# Mutating a nanobody against an ATPase from Prochlorothrix hollandica

The target is an ATPase from Prochlorothrix hollandica, possibly a single domain of it.

Target sequence: MVAGTREPGGKYEEALPLLERSLAIREQELGANDPSTATSLNNLALLYQSMGRYEEALPLFQRAVEIATQTLGPDHPNTQLFKQNLQILRDSLNP

Starting nanobody, numbered sequentially along the chain: QVQLQESGGGLVQPGGSLRLSCAASGTFFRLGTMGWYRQAPGKERELVASISAGGRPKYAESVEGRFTISRDNVKNTLYLQMNSLKPEDTAMYYCRDGLLLSWGQGTQVTVSS

Here is the predicted structure of the unmutated complex.
């Protein structure tokens, strides 16, 4: 992950529609409140963060944490990871 | 942040038609399933219709054949065409982004003689 990159083209821009499609497929097949949908949200948020698009990443991280907390529990490793990712982004927005 | 604003509600006679619109801000509209929900006084909100990111609709039994959900991912707008309206359709109608759990403010639909 390259922190602070803001370039609109290249590999990040090409990956974005692929991750969006993957999220849409997971949500359609498994539902919005499935742990796999939460993972897809977290991955898309990480991509936005790598692109420097922090305000777009924030709601996706928040939603991933909500799903994981409800479905896997607060102590599950994925829930803790998503919470850590959310906190890192929040710290970047409120230095 | 996704912001949703409904419009198009109103008072209509039984058998009439209305078209609801939901304008969504930002780029997230296209990410997942969008839906229309309704809430009559004293009742829980209930799903009326949903439409996937790819355009596949689903309907509650009570509205199938009368309502049509659609989305325009270029304009970031969700629609609900409501035909053959009945008094039982009277409710506040809400737009929802099911992935991000965002709700609009609602638009009132009232069907009465």
């Amino acid at each position: 992950m390259v922190a602070g990159t803001r370039e609109p083209g290249g590999k990040y821009e090409e990956a974005l529609p692929l991750l969006e499609r993957s999220l849409a497929i997971r949500e359609q097949e498994l539902g919005a409140n499935d742990p796999s949908t939460a993972t897809s949200l977290n991955n898309l948020a990480l991509l936005y963060q790598s692109m420097g698009r922090y305000e777009e990443a924030l709601p996706l991280f928040q939603r991933a944490v909500e799903i994981a907390t409800q479905t896997l529990g607060p102590d599950h490793p994925n829930t803790q990871l998503f919470k850590q990712n959310l906190q890192i982004l929040r710290d970047s927005l409120n230095p | 942040q996704v912001q949703l604003q409904e419009s198009g509600g109103g008072l209509v006679q039984p058998g009439g038609s209305l078209r609801l619109s939901c304008a969504a801000s930002g780029t997230f509209f296209r990410l997942g399933t969008m839906g229309w929900y309704r809430q009559a006084p004293g009742k829980e909100r209930e799903l009326v219709a949903s439409i996937s990111a790819g355009g596949r609709p689903k309907y509650a039994e009570s509205v199938e054949g009368r309502f049509t959900i659609s989305r325009d991912n270029v304009k970031n707008t969700l629609y609900l065409q409501m035909n053959s309206l009945k008094p039982e359709d009277t409710a506040m109608y809400y737009c929802r982004d099911g992935l991000l759990l965002s709700w609009g403010q609602g638009t009132q639909v009232t069907v009465s003689s």

Every structure and effect described here is a computed prediction, and none rests on a binding measurement.

## Round 1: G to W at position 98 and L to M at position 99

Both mutations fall in the nanobody's CDR3. The starting design, our initial reference, has no reliable placement on the target, so neither old residue has known contacts.

The pair is predicted to impair binding. The variant cannot be placed reliably either, leaving no contacts to explain the result. The reference stays.

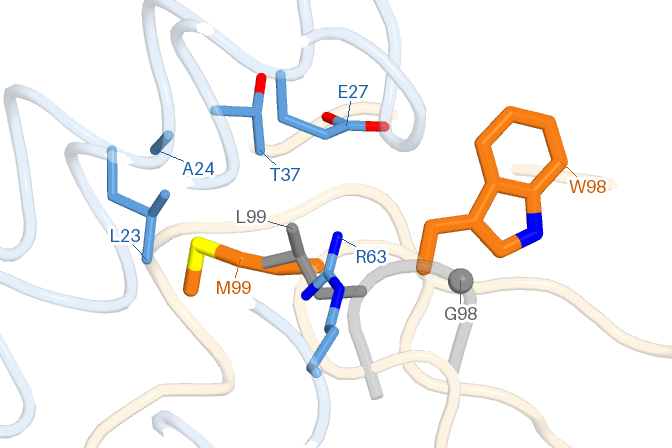
G to W at position 98 and L to M at position 99 near target L23, E27 and R63, with old side chains gray, new ones orange and target residues blue. Dashes in these pictures mark polar contacts in a single prediction; the text counts only contacts that most of the models share.

## Round 2: L to K at position 99

The binder's L99, still without known partners, trades its branched hydrocarbon for a flexible, positively charged side chain.

This mutation is predicted to impair binding and is dropped. The binding mode remains uncertain, so the structure offers no explanation.

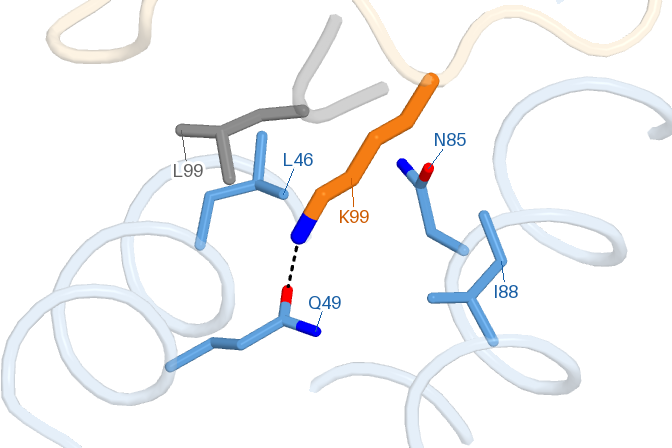
L to K at position 99, with the old binder laid onto the new pose beside target L46, Q49, N85 and I88.

## Round 3: L to F at position 100

The next CDR3 residue, L100, also has no assignable contacts. Here it becomes aromatic.

The change is predicted to improve binding, and the variant becomes the reference. The nanobody now adopts a well-defined pose, with F100 resting against the target's P59 and R63. A flat ring suits both a proline ring and the long side chain of arginine, and it probably anchors the loop better than leucine does.

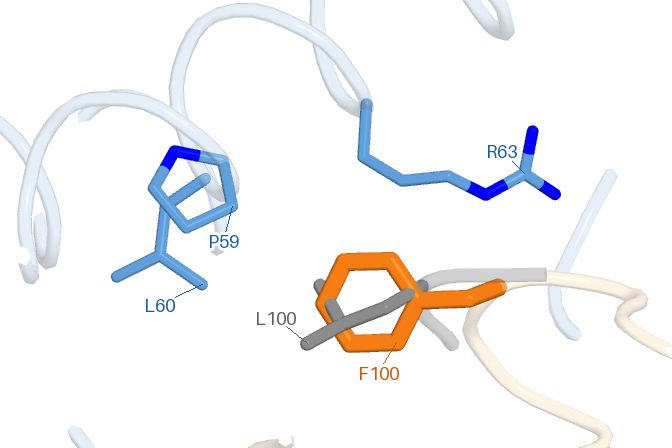
L to F at position 100, with target P59, L60 and R63.

## Round 4: A to S at position 53 and F to L at position 100

The binder's A53, in CDR2, only grazes the target's A24, while F100 lies against target P59 and R63.

Together the mutations are predicted to impair binding, and both are discarded. The defined pose disappears. Returning to the leucine of the starting design is a likely cause, although a contribution from S53 cannot be excluded.

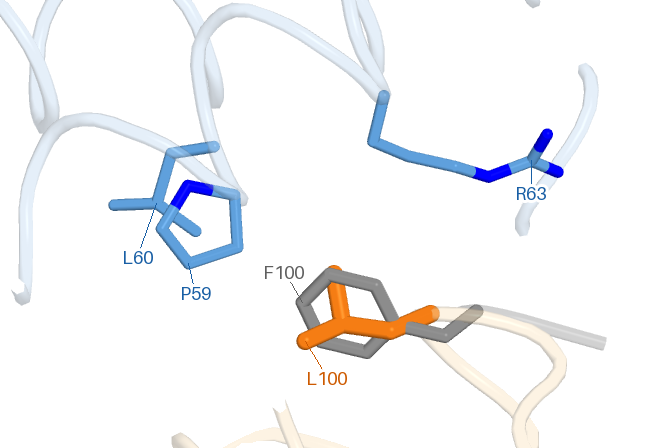
F to L at position 100, with target P59, L60 and R63.

## Round 5: T to P at position 33

In CDR1, the binder's T33 hydrogen-bonds to the target's E27 through both its backbone and its side chain.

Proline is predicted to impair binding, so T33 stays. The variant has no dependable pose. Proline lacks both a backbone NH and a hydroxyl, which presumably leaves it nothing to donate to the target's carboxylate.

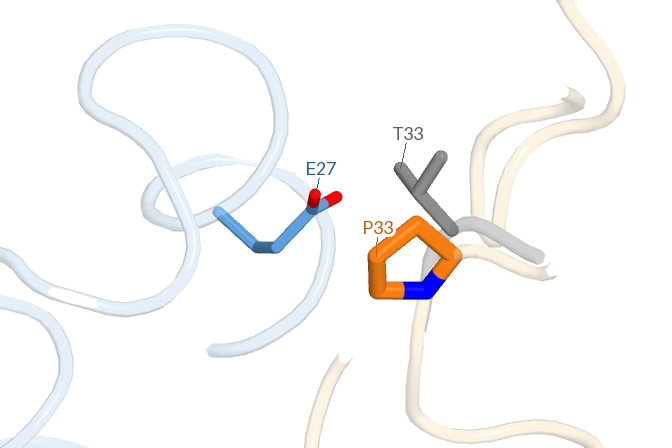
T to P at position 33, with target E27.

## Round 6: F to W at position 100

The binder's F100 ring, which contacts target P59 and R63, is enlarged to an indole.

The mutation is predicted to impair binding severely and is not kept. The nanobody can no longer be placed with confidence. Since phenylalanine also outperforms leucine, this site seems to select for a particular size and shape, and tryptophan may be too bulky.

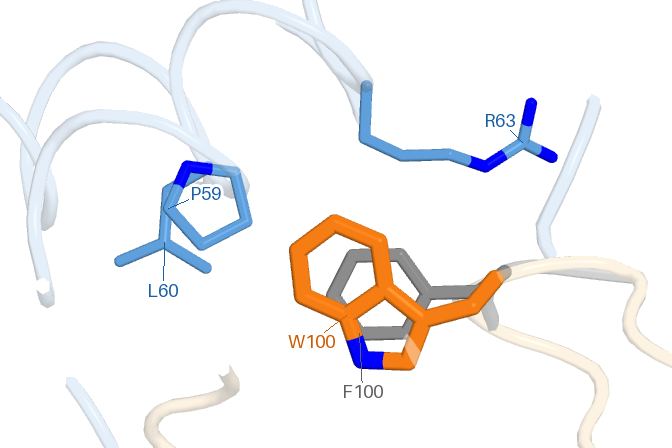
F to W at position 100, laid onto the earlier design's pose beside target P59, L60 and R63.

## Round 7: L to R at position 99

In the current reference, the binder's L99 nestles against target L23, E27 and L41, and its backbone hydrogen-bonds to target R63.

Arginine is predicted to impair binding greatly, and the reference stands. No clear pose survives. Although the target's E27 is acidic, the surface here is largely nonpolar and target R63 is close, so burying a positive charge is probably costly. That would also fit the lysine result in round 2.

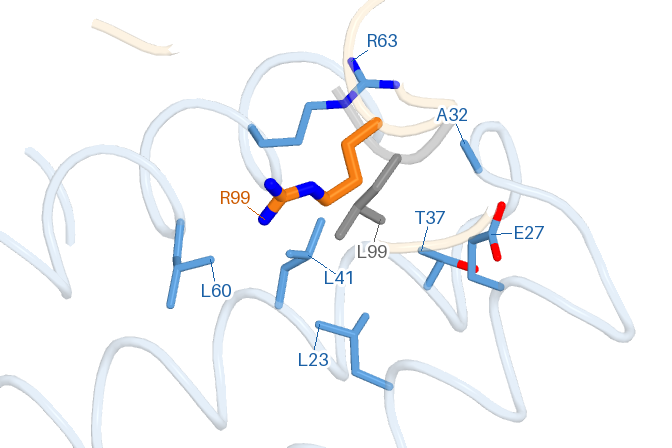
L to R at position 99, laid onto the earlier design's pose near target L23, E27, L41 and R63.

## Round 8: F to E at position 28

The binder's F28, in CDR1, lies against the target's Y48, E56 and L60.

Glutamate here is predicted to impair binding sharply, and F28 is retained. The complex loses its defined arrangement. The likely cost is twofold: an aromatic ring no longer covers the target's tyrosine and leucine, and a negative charge arrives beside target E56.

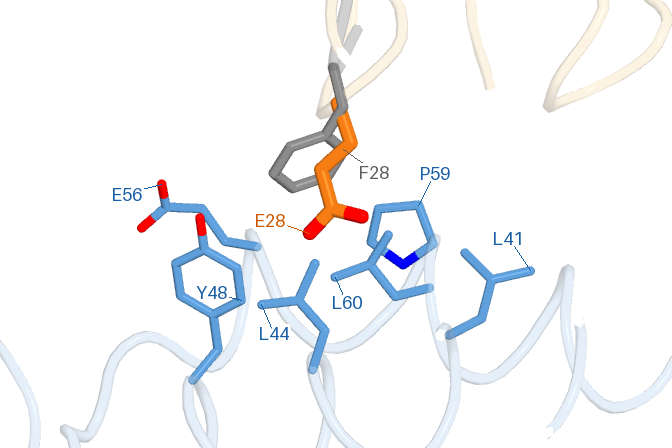
F to E at position 28, laid onto the earlier design's pose near target Y48, E56 and L60.

## Round 9: G to N at position 32

The binder's G32, also in CDR1, makes only marginal contact with target E27.

The substitution is predicted to impair binding by a wide margin and is set aside. The pose becomes uncertain, and so slight a contact does not explain the loss. Glycine may permit a backbone shape, or a close approach to the target, that asparagine cannot match.

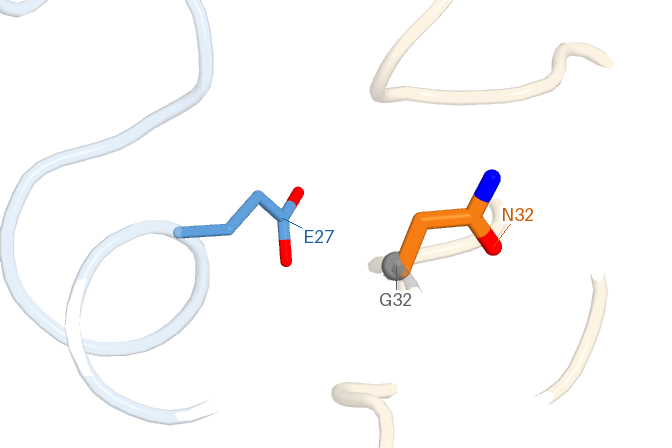
G to N at position 32, with target E27.

## Round 10: L to I at position 31 and G to R at position 98

In CDR1, the binder's L31 contacts target E20 and L23. In CDR3, G98 just brushes target E27 and A32.

This pair is predicted to improve binding, and both mutations enter the reference. I31 keeps the leucine's partners and adds target A24. R98 forms a salt bridge with target E27 and hydrogen-bonds to that residue's backbone. Closer nonpolar packing and a new charge pair are both plausible gains, but neither mutation is tested alone, so the credit cannot be divided.

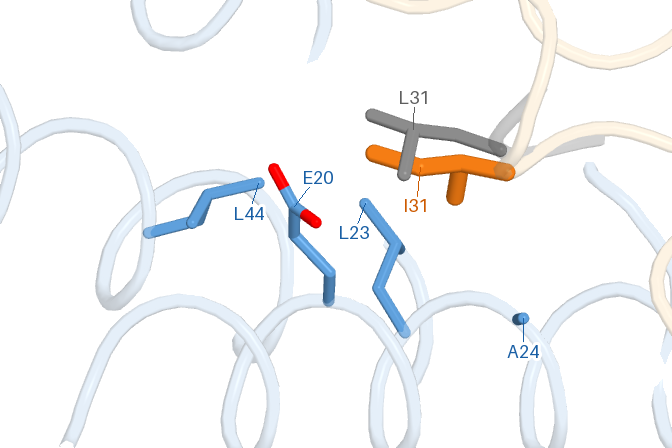
L to I at position 31, with target E20, L23, A24 and L44.

## Round 11: R to F at position 30 and R to D at position 98

The binder's R30, in CDR1, makes a salt bridge with target E20 and a hydrogen bond to target Y48. R98 pairs with target E27 and bonds to its backbone.

Replacing both arginines is predicted to impair binding heavily, so both stay. The variant has no trustworthy pose. Phenylalanine cannot form a salt bridge, and aspartate would face a like charge on target E27. Either change could account for the loss.

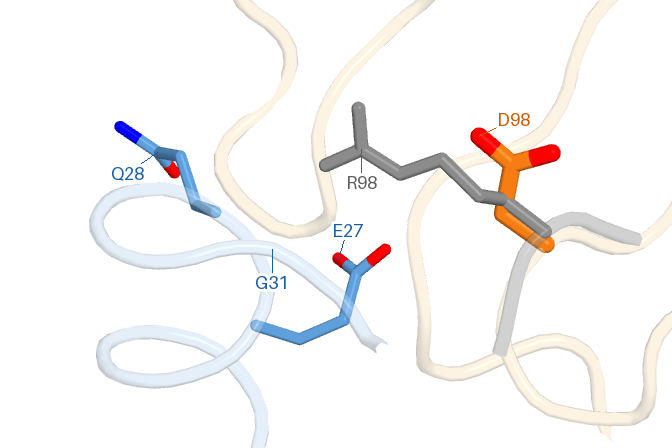
R to D at position 98, laid onto the earlier design's pose beside target E27, Q28 and G31.

## Round 12: S to D at position 52

In CDR2, the binder's S52 sits against target Q28 and hydrogen-bonds to it.

Aspartate is predicted to impair binding, and the reference is unchanged. The nanobody still has a defined pose, but D52 hardly reaches target Q28, and the hydrogen bond from binder R30 to target Y48 is lost as well. A larger, charged group probably fits less neatly than the small hydroxyl and may shift the wider interface.

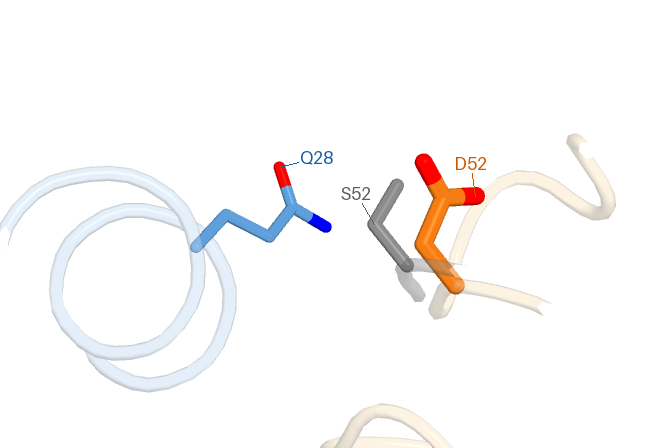
S to D at position 52, with target Q28.

## Round 13: T to D at position 27

The binder's T27, in CDR1, rests against the target's E56.

The mutation is predicted to impair binding strongly and is not carried forward. No reliable placement remains. The simplest inference is repulsion between the new carboxylate and that of target E56.

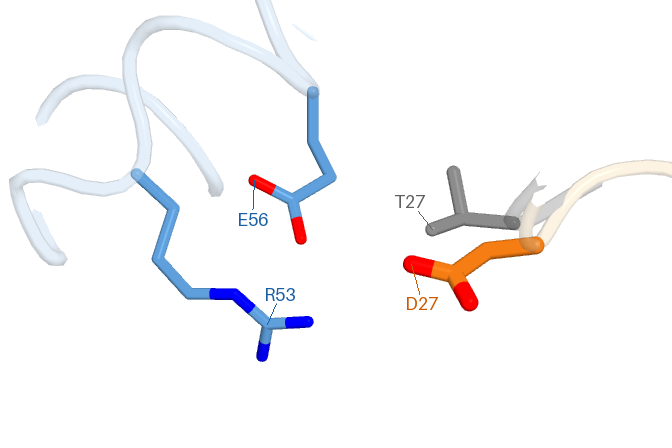
T to D at position 27, laid onto the earlier design's pose beside target R53 and E56.

## Round 14: T to I at position 33

The binder's T33, with its backbone and side-chain hydrogen bonds to target E27, changes to another beta-branched residue.

Isoleucine is predicted to impair binding drastically, so threonine remains. The pose is again undefined. Unlike the proline of round 5, isoleucine keeps the backbone NH, but both lack the hydroxyl. That group therefore seems important, though isoleucine's extra bulk may also matter.

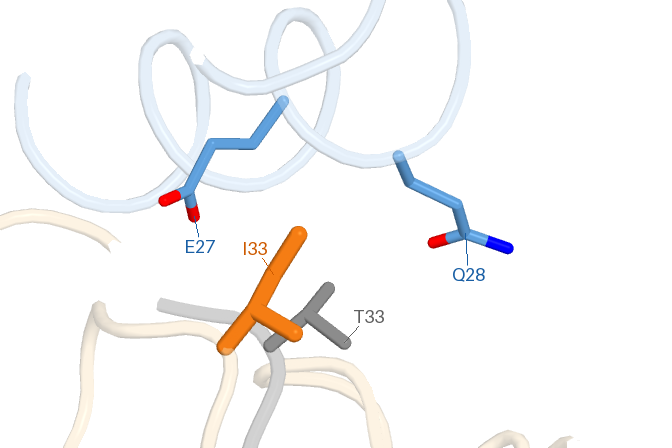
T to I at position 33, with target E27 and Q28.

## Round 15: L to G at position 101

The binder's L101, in CDR3, leans on the target's R63. Glycine removes the side chain altogether.

The mutation is predicted to improve binding substantially, giving a new reference. G101 has little contact with target R63, but the neighboring binder residue F100 regains contact with target P59, which it lacks in the previous reference. A smaller, more flexible residue may let the loop seat that ring better. A side chain that touches the target is not necessarily helping.

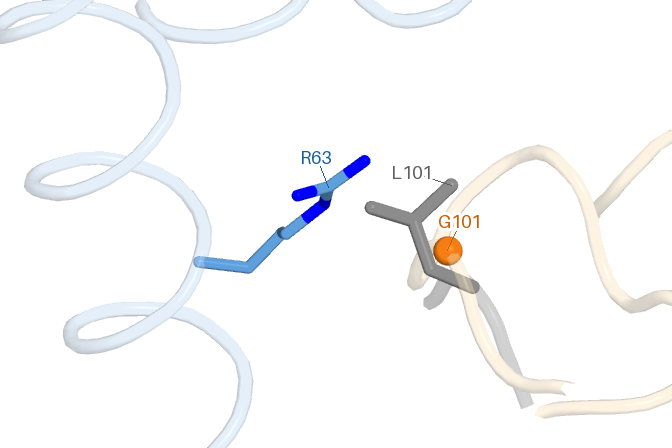
L to G at position 101, with target R63.

## Round 16: R to S at position 30 and F to Y at position 100

In this reference, the binder's R30 forms a salt bridge with target E20, and F100 contacts target P59, L60 and R63.

The combination is predicted to impair binding severely, and neither mutation is kept. The variant lacks a dependable pose. Serine gives up the charge pair, while tyrosine brings a hydroxyl to a mostly nonpolar contact. Their effects cannot be separated, although both pairs that remove R30 fare poorly.

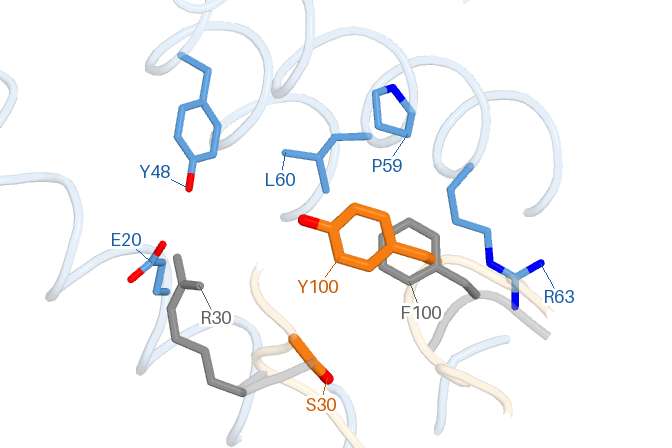
R to S at position 30 and F to Y at position 100, with target E20, Y48, P59, L60 and R63.

## Round 17: L to R at position 99

The mutation of round 7 returns, now in a nanobody carrying I31, R98 and G101. Its L99 still contacts target L23, E27 and L41, with a backbone hydrogen bond to target R63.

Once more arginine is predicted to impair binding greatly, and L99 stays. The defined pose is lost here too. The same result in different backgrounds suggests that the need for a nonpolar side chain comes from the target's surface.

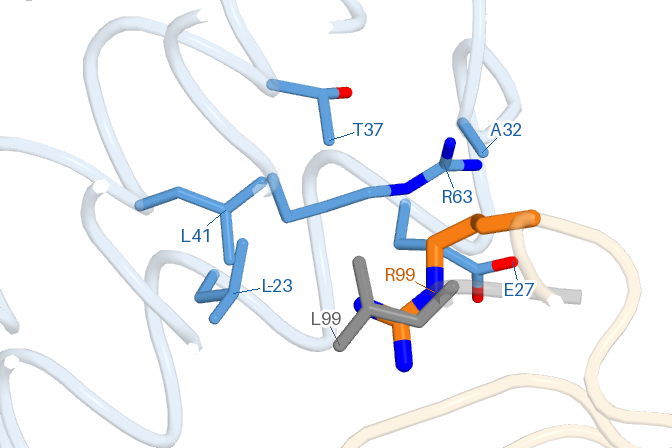
L to R at position 99, laid onto the earlier design's pose near target L23, E27, L41 and R63.

## Round 18: T to K at position 27

The binder's T27, lying against target E56, is replaced by a long basic residue.

Lysine is predicted to improve binding, and this variant becomes the reference. K27 preserves the packing against target E56 and adds a salt bridge to it. Together with the aspartate result in round 13, this points to charge complementarity as the likely reason.

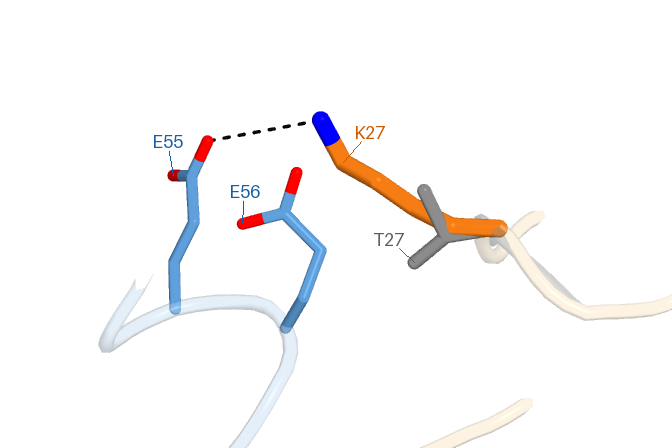
T to K at position 27, with target E55 and E56.

## The resulting design

The best design overall is that of round 18. It carries T to K at position 27, L to I at position 31, G to R at position 98, L to F at position 100 and L to G at position 101. It is predicted to bind far better than the starting nanobody, and its modelled interface is well defined.

Final sequence: QVQLQESGGGLVQPGGSLRLSCAASGKFFRIGTMGWYRQAPGKERELVASISAGGRPKYAESVEGRFTISRDNVKNTLYLQMNSLKPEDTAMYYCRDRLFGSWGQGTQVTVSS

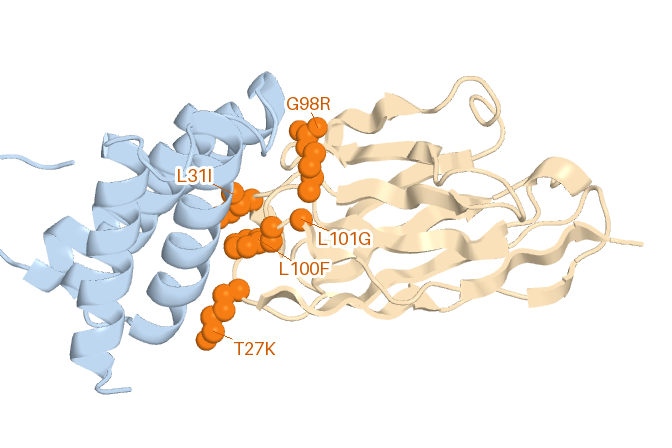
The whole final complex, with the target pale blue, the binder pale orange and side chains that differ from the start as orange spheres.

## What the predictions favor against this target

CDR1 and CDR3 carry most of the interface, on a largely helical surface that mixes glutamates with nonpolar patches. The predictions favor basic binder residues opposite those glutamates: K27 for target E56, R30 for target E20 and R98 for target E27, though the arginines are tested only in paired mutations. They also favor small hydroxyl side chains, with binder T33 bonding to target E27 and binder S52 meeting target Q28.

The nonpolar patches call for well-fitted hydrophobic residues. The binder's F28 covers target Y48 and L60, its I31 meets target L23 and A24, its L99 lies on target L23 and L41, and its F100 rests on target P59 and R63. Glycine is preferred at binder positions 32 and 101, perhaps for the room or flexibility it provides.

In the binder, the predictions argue against acidic residues at positions 27, 28 and 52, and probably 98, and against positive charge at position 99. They also disfavor losing the hydroxyl at position 33, or exchanging the phenylalanine at position 100 for either leucine or the bulkier tryptophan.